The starting design was a 63-residue minibinder that laid a five-stranded sheet against helices and loops of its target, 2-polyprenyl-6-hydroxyphenyl methylase/3-demethylubiquinone-9 3-methyltransferase. All structures here were computed models of the two proteins together, and the binding outcomes were predicted from them rather than measured.

Starting design: MKIEIFEEDGDRYIEIYSDNGIEIIIQVYKNGSTLAIAVSEDDVSLKFFDNLDDALEKMLEKV

Target: MPVDNDVYDNLSWWDDNQPFATLEAFTPPRFDYFHDVLTNRLRLDLTGLRVLDIGCGGGLLAERFAQTGAHITGVDPSGPSLESAAEHAREQGLDIQYQQGFAEELKFPDASFDLVYCCDTLEHVTDTNRAISEAVRVLKPGGYYLYDTINRTFRSRLGMIKMAQDWKPVRFAPKDLHDYKSFIKPAELHALFRAHGLDNKDLVGFASPRPPLELLRAMRSRARGEITYGELGRRFQLEAGKDTSVIYGGYAKKVAR

In silico complex, binder last:
Amino acid sequence: MPVDNDVYDNLSWWDDNQPFATLEAFTPPRFDYFHDVLTNRLRLDLTGLRVLDIGCGGGLLAERFAQTGAHITGVDPSGPSLESAAEHAREQGLDIQYQQGFAEELKFPDASFDLVYCCDTLEHVTDTNRAISEAVRVLKPGGYYLYDTINRTFRSRLGMIKMAQDWKPVRFAPKDLHDYKSFIKPAELHALFRAHGLDNKDLVGFASPRPPLELLRAMRSRARGEITYGELGRRFQLEAGKDTSVIYGGYAKKVAR
Amino acid sequence: MKIEIFEEDGDRYIEIYSDNGIEIIIQVYKNGSTLAIAVSEDDVSLKFFDNLDDALEKMLEKV
């Protein structure tokens, strides 16, 4: 069967029943961790801070940050994703600046941002070293870099490649969304941080606390069309914790130089 | 039949790719308890076993 271009409504990031909605349901636990770090551990007032979202997609995390009173700029290479992000922000009355661009070549002056975050993005960039270099360049000295990405382990290959995108009875993500060889071990990422003047301060994992059979049945239900992609994502009930084997994140401080 | 074995973070992983298109993933936890997943074109199953020997005995019936 030839590919039918009319079937692609997946630019509707905020629609509960499109393939990205499963992954988008992972946004709340990420925001909760980052917000706790910034406000409780670091004791920052986010009101009026300049914050850059690298790889912002449809703006899910950016909108949560905007509600804190921070001034958000989002960068993503996908024009269609940014159109979806901008439309939704307007509907919500949120003033967020969206700009097309690549993590490896940011179009902002040095030391422009108080905070930079890069979530669910580093595993997709062409040059991770350059992406880190650019994030550090635009971050103010003493500012914070927040991140999450996918570890390179057997378990991440099982969960993010085989189950999520390859195994027909249970897959729920677009084919070829992820490439296992592009996943990044924490030690590899932290070495890049040190090379570019970032001092990593925390390492957490994001994992489901639900029994594996419960999750498998939910994925099968999604594959059979019995539940929406968004409902599947909510059933994962992802939590921040100690298991860094699949998704991990943290924050780092740009050293003052 | 292709069999690959990995060790990671104290667990052992066994991948079995059969000639009939069935893929089997076995994870042996530190305490010896064992998770097995079998997947085919149309179906996936997941079961826990007390140990690797029981898992292998059951899962190899599928290949």
């Amino acid at each position: 069967m030839p590919v039918d271009n009319d079937v692609y409504d997946n630019l509707s990031w905020w629609d509960d029943n499109q393939p990205f909605a499963t992954l988008e349901a992972f946004t709340p636990p990420r925001f909760d961790y980052f917000h706790d770090v910034l406000t409780n551990r670091l004791r920052l007032d986010l009101t009026g801070l300049r914050v850059l979202d690298i790889g912002c997609g449809g703006g899910l995390l950016a909108e949560r940050f905007a509600q804190t009173g921070a001034h958000i700029t989002g960068v993503d290479p996908s024009g269609p994703s940014l159109e979806s992000a901008a439309e939704h922000a307007r509907e919500q009355g949120l003033d967020i600046q969206y700009q097309q661009g690549f993590a490896e070549e940011l179009k902002f002056p040095d030391a422009s941002f108080d905070l930079v975050y890069c979530c669910d993005t580093l595993e997709h960039v062409t040059d991770t070293n350059r992406a880190i270099s650019e994030a550090v360049r635009v971050l103010k000295p003493g500012g914070y870099y927040l991140y999450d990405t996918i570890n390179r382990t057997f378990r991440s290959r099982l969960g993010m490649i085989k189950m999520a995108q390859d195994w027909k009875p249970v897959r729920f993500a677009p084919k070829d969304l992820h490439d296992y060889k592009s996943f990044i071990k924490p030690a590899e990422l932290h070495a890049l941080f040190r090379a570019h003047g970032l001092d990593n301060k925390d390492l957490v994992g994001f994992a489901s606390p639900r029994p594996p059979l419960e999750l498998l049945r939910a994925m099968r239900s999604r594959a059979r069309g019995e539940i929406t992609y968004g409902e599947l994502g909510r059933r994962f009930q992802l939590e921040a914790g100690k298991d860094t084997s699949v998704i991990y994140g943290g924050y780092a401080k740009k050293v003052a130089r | 039949m292709k069999i690959e074995i990995f060790e990671e973070d104290g667990d052992r992983y066994i991948e079995i790719y059969s000639d009939n298109g069935i893929e089997i993933i076995i994870q042996v936890y530190k305490n010896g308890s064992t998770l097995a997943i079998a997947v085919s074109e149309d179906d996936v199953s997941l079961k826990f076993f007390d140990n690797l020997d029981d898992a292998l005995e059951k899962m190899l019936e599928k290949v």

Target residues named here all have numbers above 150, and lower numbers belong to the binder. At one edge of the sheet, the binder's F6 and Y13 lay against target F154, while E8 hydrogen-bonded to that residue's backbone. In the middle, E15, Y17 and E23 gathered around target K162, and I25, I37 and V39 met target W167. At the far edge, V44 and L46 covered a nonpolar patch that included target P169, V170 and L216, with E41 and D43 forming salt bridges to target K168 and R220, respectively.

Each step applied mutations chosen by a script to the current lead, meaning the best design so far, and was judged against it.

Step 1 combined F6Y, E8W and D42M, and was expected to hurt binding badly. In the starting design, F6 and E8 on the first strand held target T153 and F154, while D42, in a loop, only grazed P169. The variant could not be placed reliably on the target, so there were no new contacts to explain the result. It was dropped.

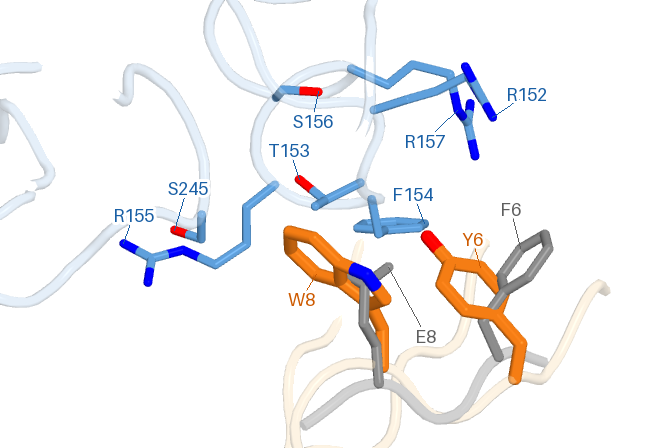
E8W and F6Y laid onto the earlier pose near target T153 and F154, with old side chains gray, new ones orange and target residues blue. The close-ups each come from a single predicted structure, whose polar contacts are dashed; the text goes by what most predictions agree on, which may be fewer bonds.

Step 2, V39A on the fourth strand, was expected to help. Valine had touched target W167 and P169, and alanine kept only W167. Nearby, I37 gained target L158 and V44 gained W167, although L46 lost L213 and L216. The smaller side chain may have let the sheet settle more closely around the tryptophan. This variant became the current lead.

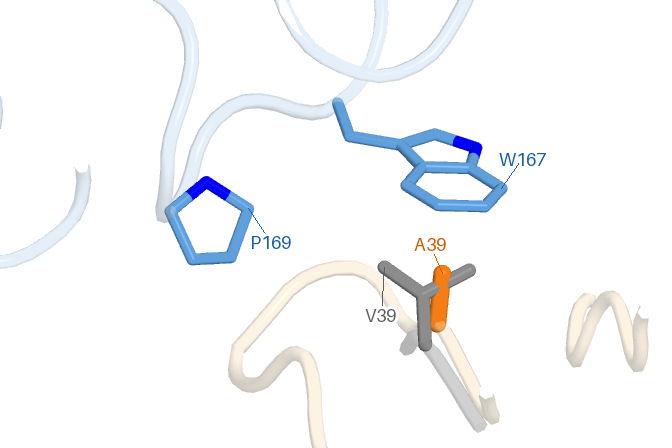
V39A beside target W167 and P169.

In step 3, I25F, A39F and S45N together were expected to hurt severely. I25 and A39 had both rested on target W167, while S45 only brushed L216. No dependable pose emerged for the variant. Two new aromatic rings could have crowded the tryptophan, but there were no contacts to confirm this, and the current lead stayed.

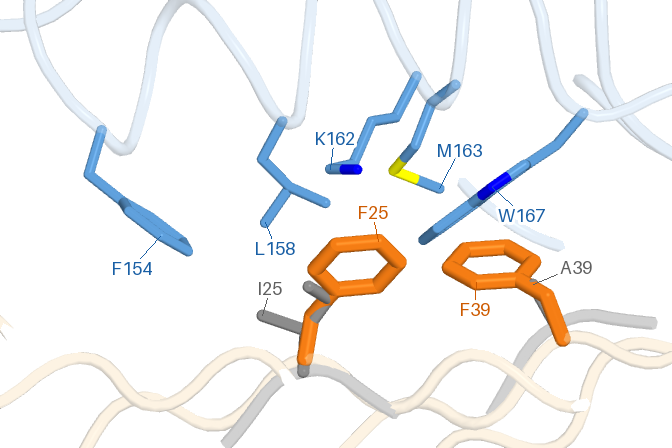
I25F and A39F laid onto the earlier pose near target F154, L158, K162 and W167.

Step 4 made S40I alone, at the end of the fourth strand, and was expected to hurt a great deal. Serine and isoleucine each made only marginal contact with target P169. The neighboring E41 lost its salt bridge to target K168, but the contacts offered little else to account for so large an effect. Serine was kept.

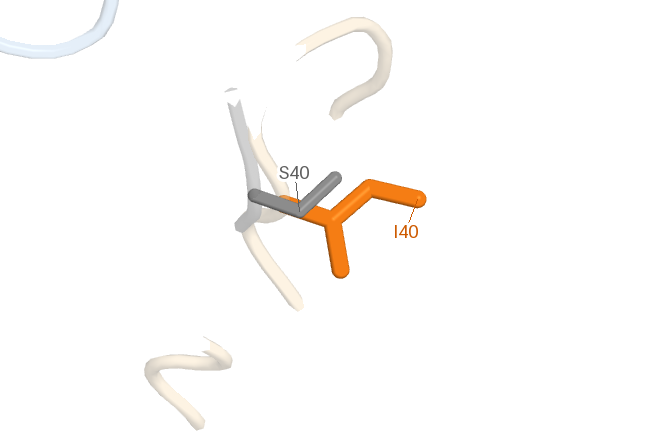
S40I, with no target residue close enough to be drawn.

D11E, Y13Q and D42Y followed in step 5 and were expected to hurt. On the second strand, E11 reached a new salt bridge with target R155, while Q13 kept F154 but gave up the tyrosine's contact with R155. Position 42 remained peripheral, and E8 gained a salt bridge to target K185. The added charge pairs may not have made up for the lost ring, though no mutation was isolated. None was retained.

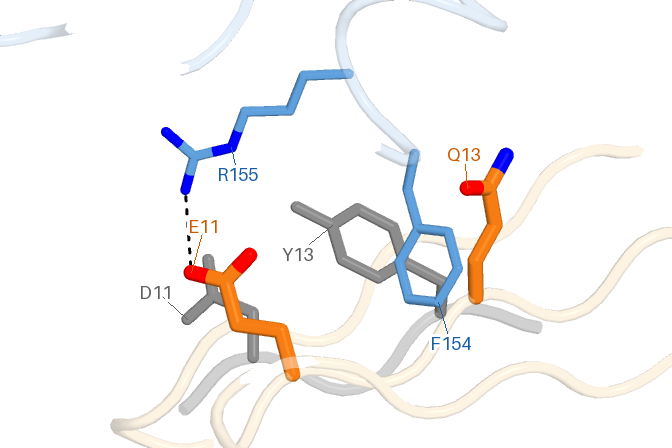
Y13Q and D11E beside target F154 and R155.

Step 6, F48Y on the fifth strand, was expected to make little difference. Phenylalanine had leaned on target P212, whereas tyrosine only skimmed it, and elsewhere E8 came into closer contact with target F154. This edge of the interface seemed tolerant, and the current lead kept F48.

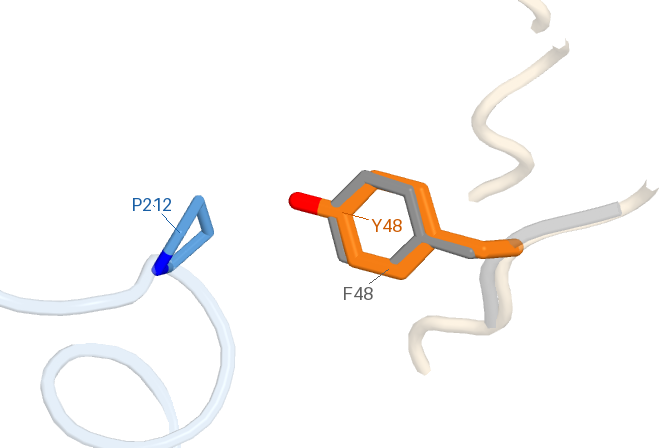
F48Y next to target P212.

Step 7 brought Q27M, Y29M and E41D, a set expected to help. On the third strand, M27 settled against target R155, which glutamine had hardly reached, and M29 came just within its range. Methionine's flexible, nonpolar chain can lie along the hydrocarbon stem of an arginine, which may have contributed. In the loop, the shorter D41 lost the salt bridge to target K168. No single mutation could take the credit, and all three joined V39A in the current lead.

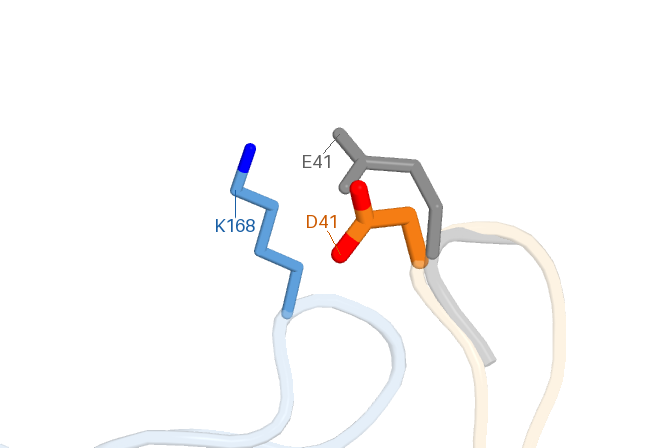
E41D near target K168.

With E8D, E23R and D41E, step 8 was expected to hurt heavily. Positions 8 and 41 kept their contacts. On the third strand, however, E23 had formed a salt bridge with target K162 and a hydrogen bond with W167, and R23 held neither. Y17 also lost its bond to K162, and E15 its contact with F154. Placing a positive charge beside the lysine was the likeliest cause, although it was not tested alone. The set was discarded.

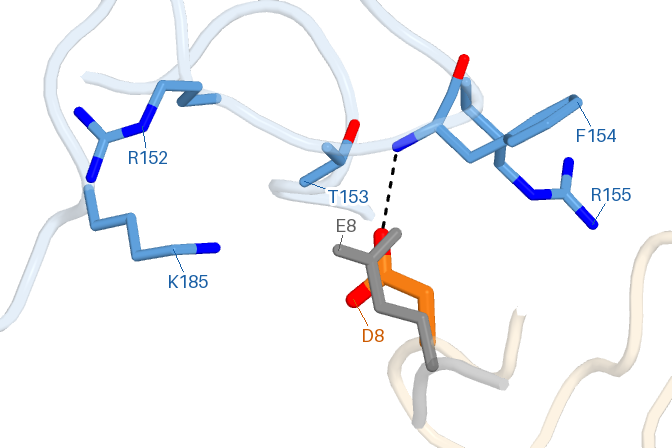
E8D near target T153, F154 and K185.

Step 9 tried E8W, E15D and L46F, which were also expected to hurt greatly. W8 touched target T153 and S245 but lacked glutamate's hydrogen bond to the F154 backbone. D15 preserved the salt bridges to target R157 and K162, and F46 spread from P212 onto M163, L213 and L216, while F48 lost P212. Wider nonpolar coverage did not rescue the variant, perhaps because the backbone bond mattered more, and it was not kept.

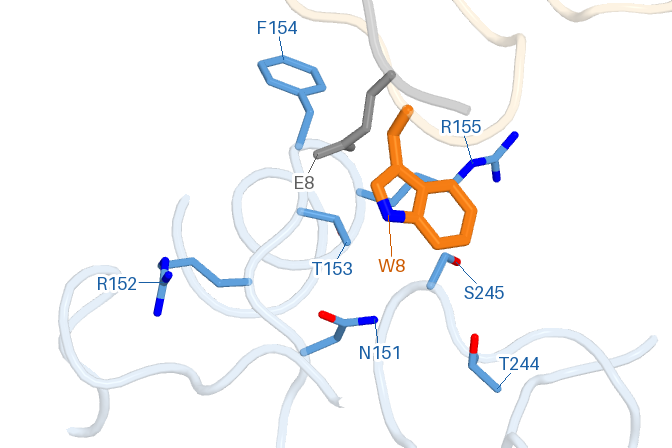
E8W among target T153, F154 and S245.

The mutations of step 10, D11A, Y17E and D43L, were expected to hurt. Each removed a polar link present in the current lead: the salt bridge from D11 to target R155, the hydrogen bond from Y17 to K162, and the salt bridge from D43 to R220. Despite its complementary charge, E17 made no lasting contact. F48 also slipped off target P212. The cost could not be divided among these losses, and the current lead stood.

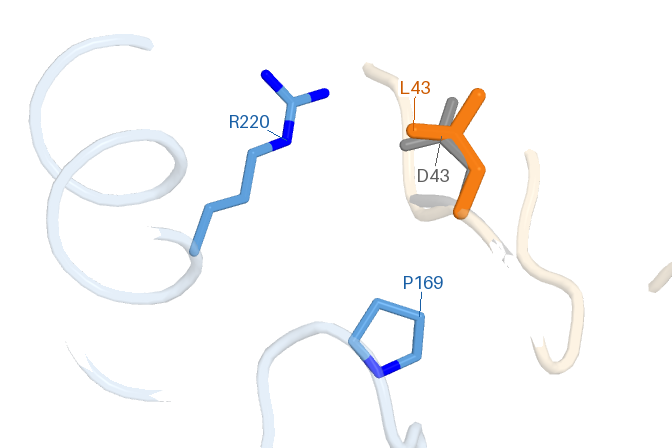
D43L near target P169 and R220.

Step 11 repeated S40I on the newer lead, and again it was expected to hurt badly. Position 40 still only grazed target P169, and this time no other contact changed. The salt bridge lost in step 4 therefore could not explain both results. A bulky, branched residue might have strained the adjoining turn, but the contacts gave no answer.

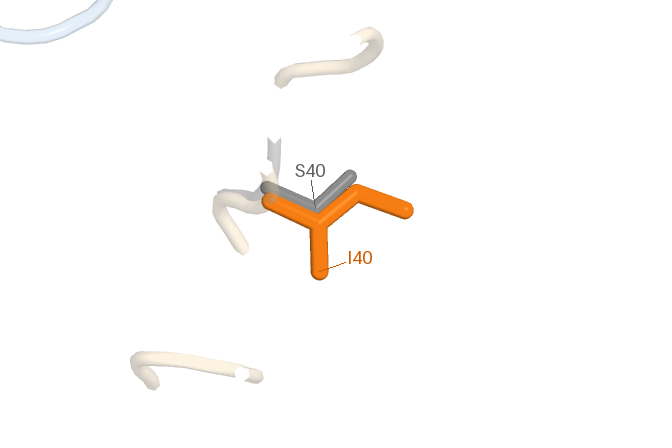
S40I on the binder, with no target residue near enough to appear.

In step 12, I37F, D43F and F48D were expected neither to help nor to hurt appreciably. On the fourth strand, F37 kept target L158 and W167 and added M163. Meanwhile F43 gave up the salt bridge to target R220, and D48 left P212. Gains and losses may have cancelled, or each may have been small. The current lead was unchanged.

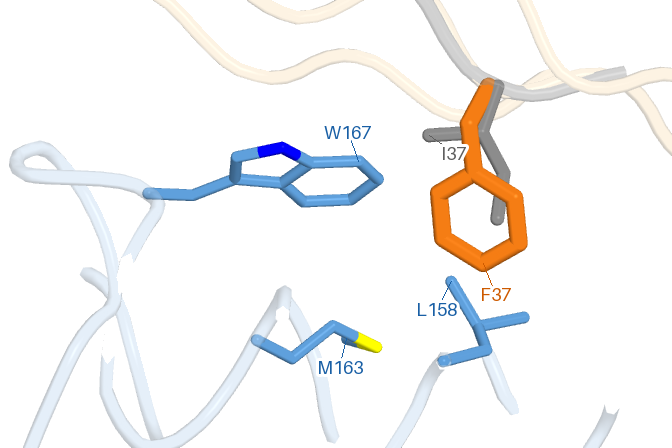
I37F beside target L158, M163 and W167.

Step 13 introduced Y17F, I25L and V44Y, and was expected to hurt sharply. Without the hydroxyl, F17 could not hydrogen-bond to target K162. L25 kept F154 but traded K162 and W167 for L158. On the fifth strand, Y44 still touched target V170, L216 and R220, yet lost valine's contacts with W167 and P169 and its backbone hydrogen bond to R220. Any of these changes could have contributed, and none was carried forward.

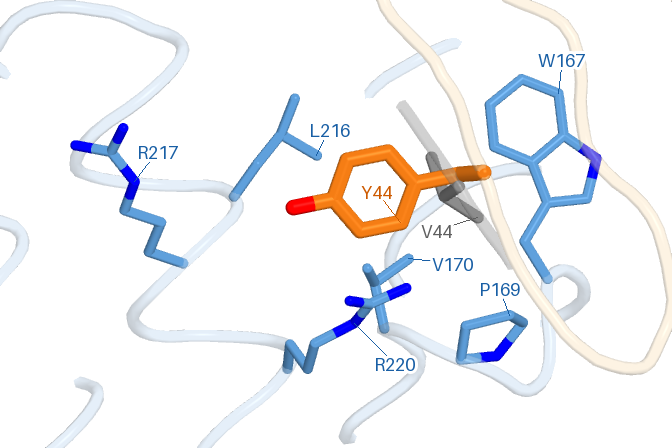
V44Y among target W167, P169, V170, L216 and R220.

V44Q by itself, in step 14, was expected to hurt severely. Valine had nestled among target W167, P169, V170 and L216, whereas glutamine touched only K168. The binder shifted, with L46 moving onto W167 and P169, while Y17 and E23 lost their hydrogen bonds to K162 and W167. Together with the tyrosine variant, this suggested that the site suited a compact, nonpolar side chain. Valine stayed.

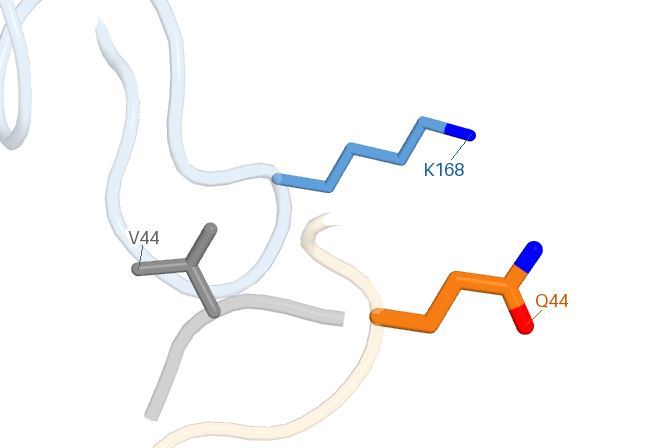
V44Q near target K168, with the old binder laid onto the new pose.

Step 15 made A39F alone, which was expected to hurt. The ring kept target W167 and regained the P169 contact that valine once had, but E23 lost its hydrogen bond to W167. Since alanine had fared better than both valine and phenylalanine, bulk here probably interfered with the way neighboring residues met the tryptophan. A39 remained.

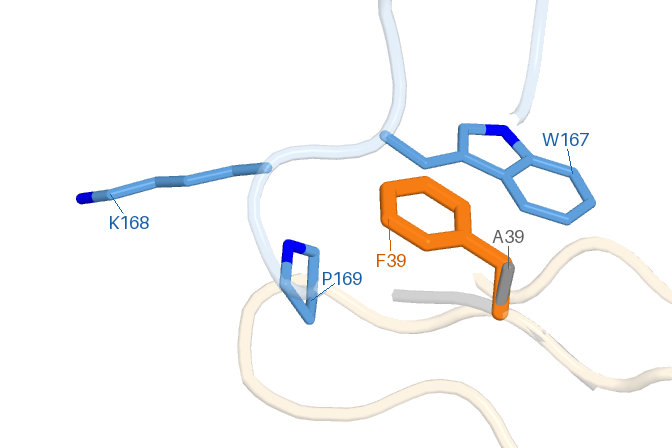
A39F beside target W167, K168 and P169.

For step 16 the mutation was E8P, and it was expected to hurt. Proline lost both the contact with target T153 and the hydrogen bond to the F154 backbone, and E15 lost its salt bridge to K162. Proline has no side-chain acceptor and fits poorly within a strand, so either the missing bond or a distorted sheet could have been responsible. E8 was retained.

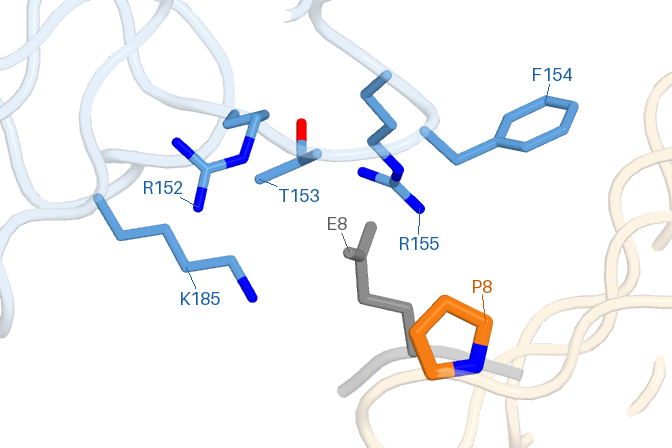
E8P near target T153, F154 and R155.

Step 17, E23F, was expected to hurt by a wide margin. Phenylalanine still lay against target K162 and W167, but it could form neither glutamate's salt bridge nor its hydrogen bond, and Y17 lost its bond to K162 as well. As with arginine in step 8, the result suggested that this position depended on its carboxylate. The variant was set aside.

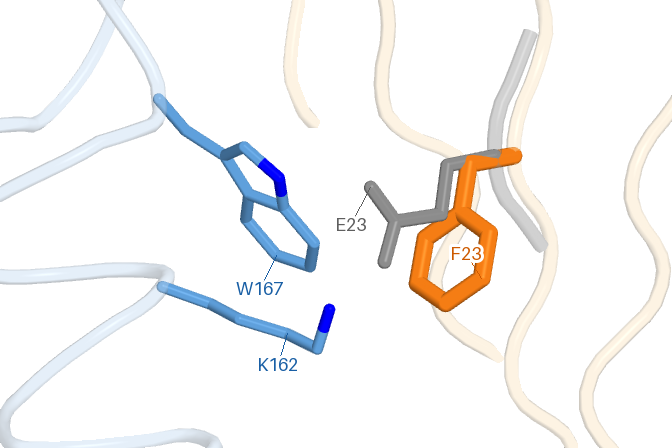
E23F beside target K162 and W167.

Step 18 tested I25F on its own, and it was expected to hurt. The ring kept isoleucine's contacts with target F154, K162 and W167 and added L158. Around it, Y17 gained a hydrogen bond to target R157 and M27 reached F154, but Y13 lost its hold on R155 and E15 its salt bridge to K162. The larger side chain may have disturbed the surrounding polar network, and isoleucine was kept.

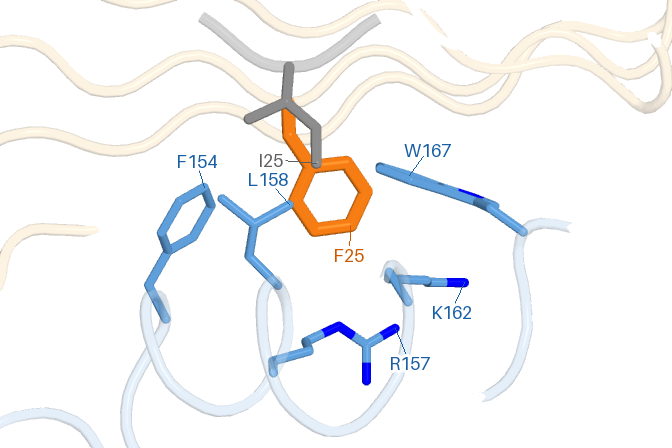
I25F among target F154, R157, L158, K162 and W167.

The best design overall was the one from step 7, carrying Q27M, Y29M, V39A and E41D. Together these mutations were expected to help greatly relative to the start, and the interface was predicted with confidence.

Final design: MKIEIFEEDGDRYIEIYSDNGIEIIIMVMKNGSTLAIAASDDDVSLKFFDNLDDALEKMLEKV

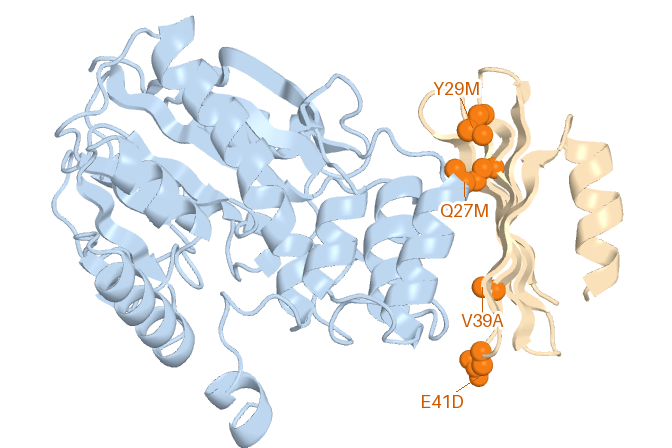
The whole final complex, with the target pale blue, the binder pale orange and the side chains that differ from the start as orange spheres.

Against this target, the predictions favored a closely fitted nonpolar center bordered by polar partners. Around target W167, that meant isoleucine at binder position 25, a small residue such as alanine at 39, and a compact valine at 44 that also reached P169, V170 and L216. Target K162 was best served by acids at 15 and 23 and a tyrosine hydroxyl at 17, with the clearest evidence for E23. Near target F154 and R155, the favored arrangement had a hydrogen-bond acceptor at 8, aromatic rings at 6 and 13, and methionines at 27 and 29, though the rings and methionines were only tested alongside other mutations.

The predictions disfavored added bulk at 25 or 39, a large or polar residue at 44, loss of the acid at 23, proline at 8 and isoleucine at 40. Position 48 appeared more forgiving, as did 37 and 43 in one combined step. Extra contact with the target generally brought no predicted benefit when it came at the expense of the hydrogen bonds and salt bridges around F154, K162 and W167.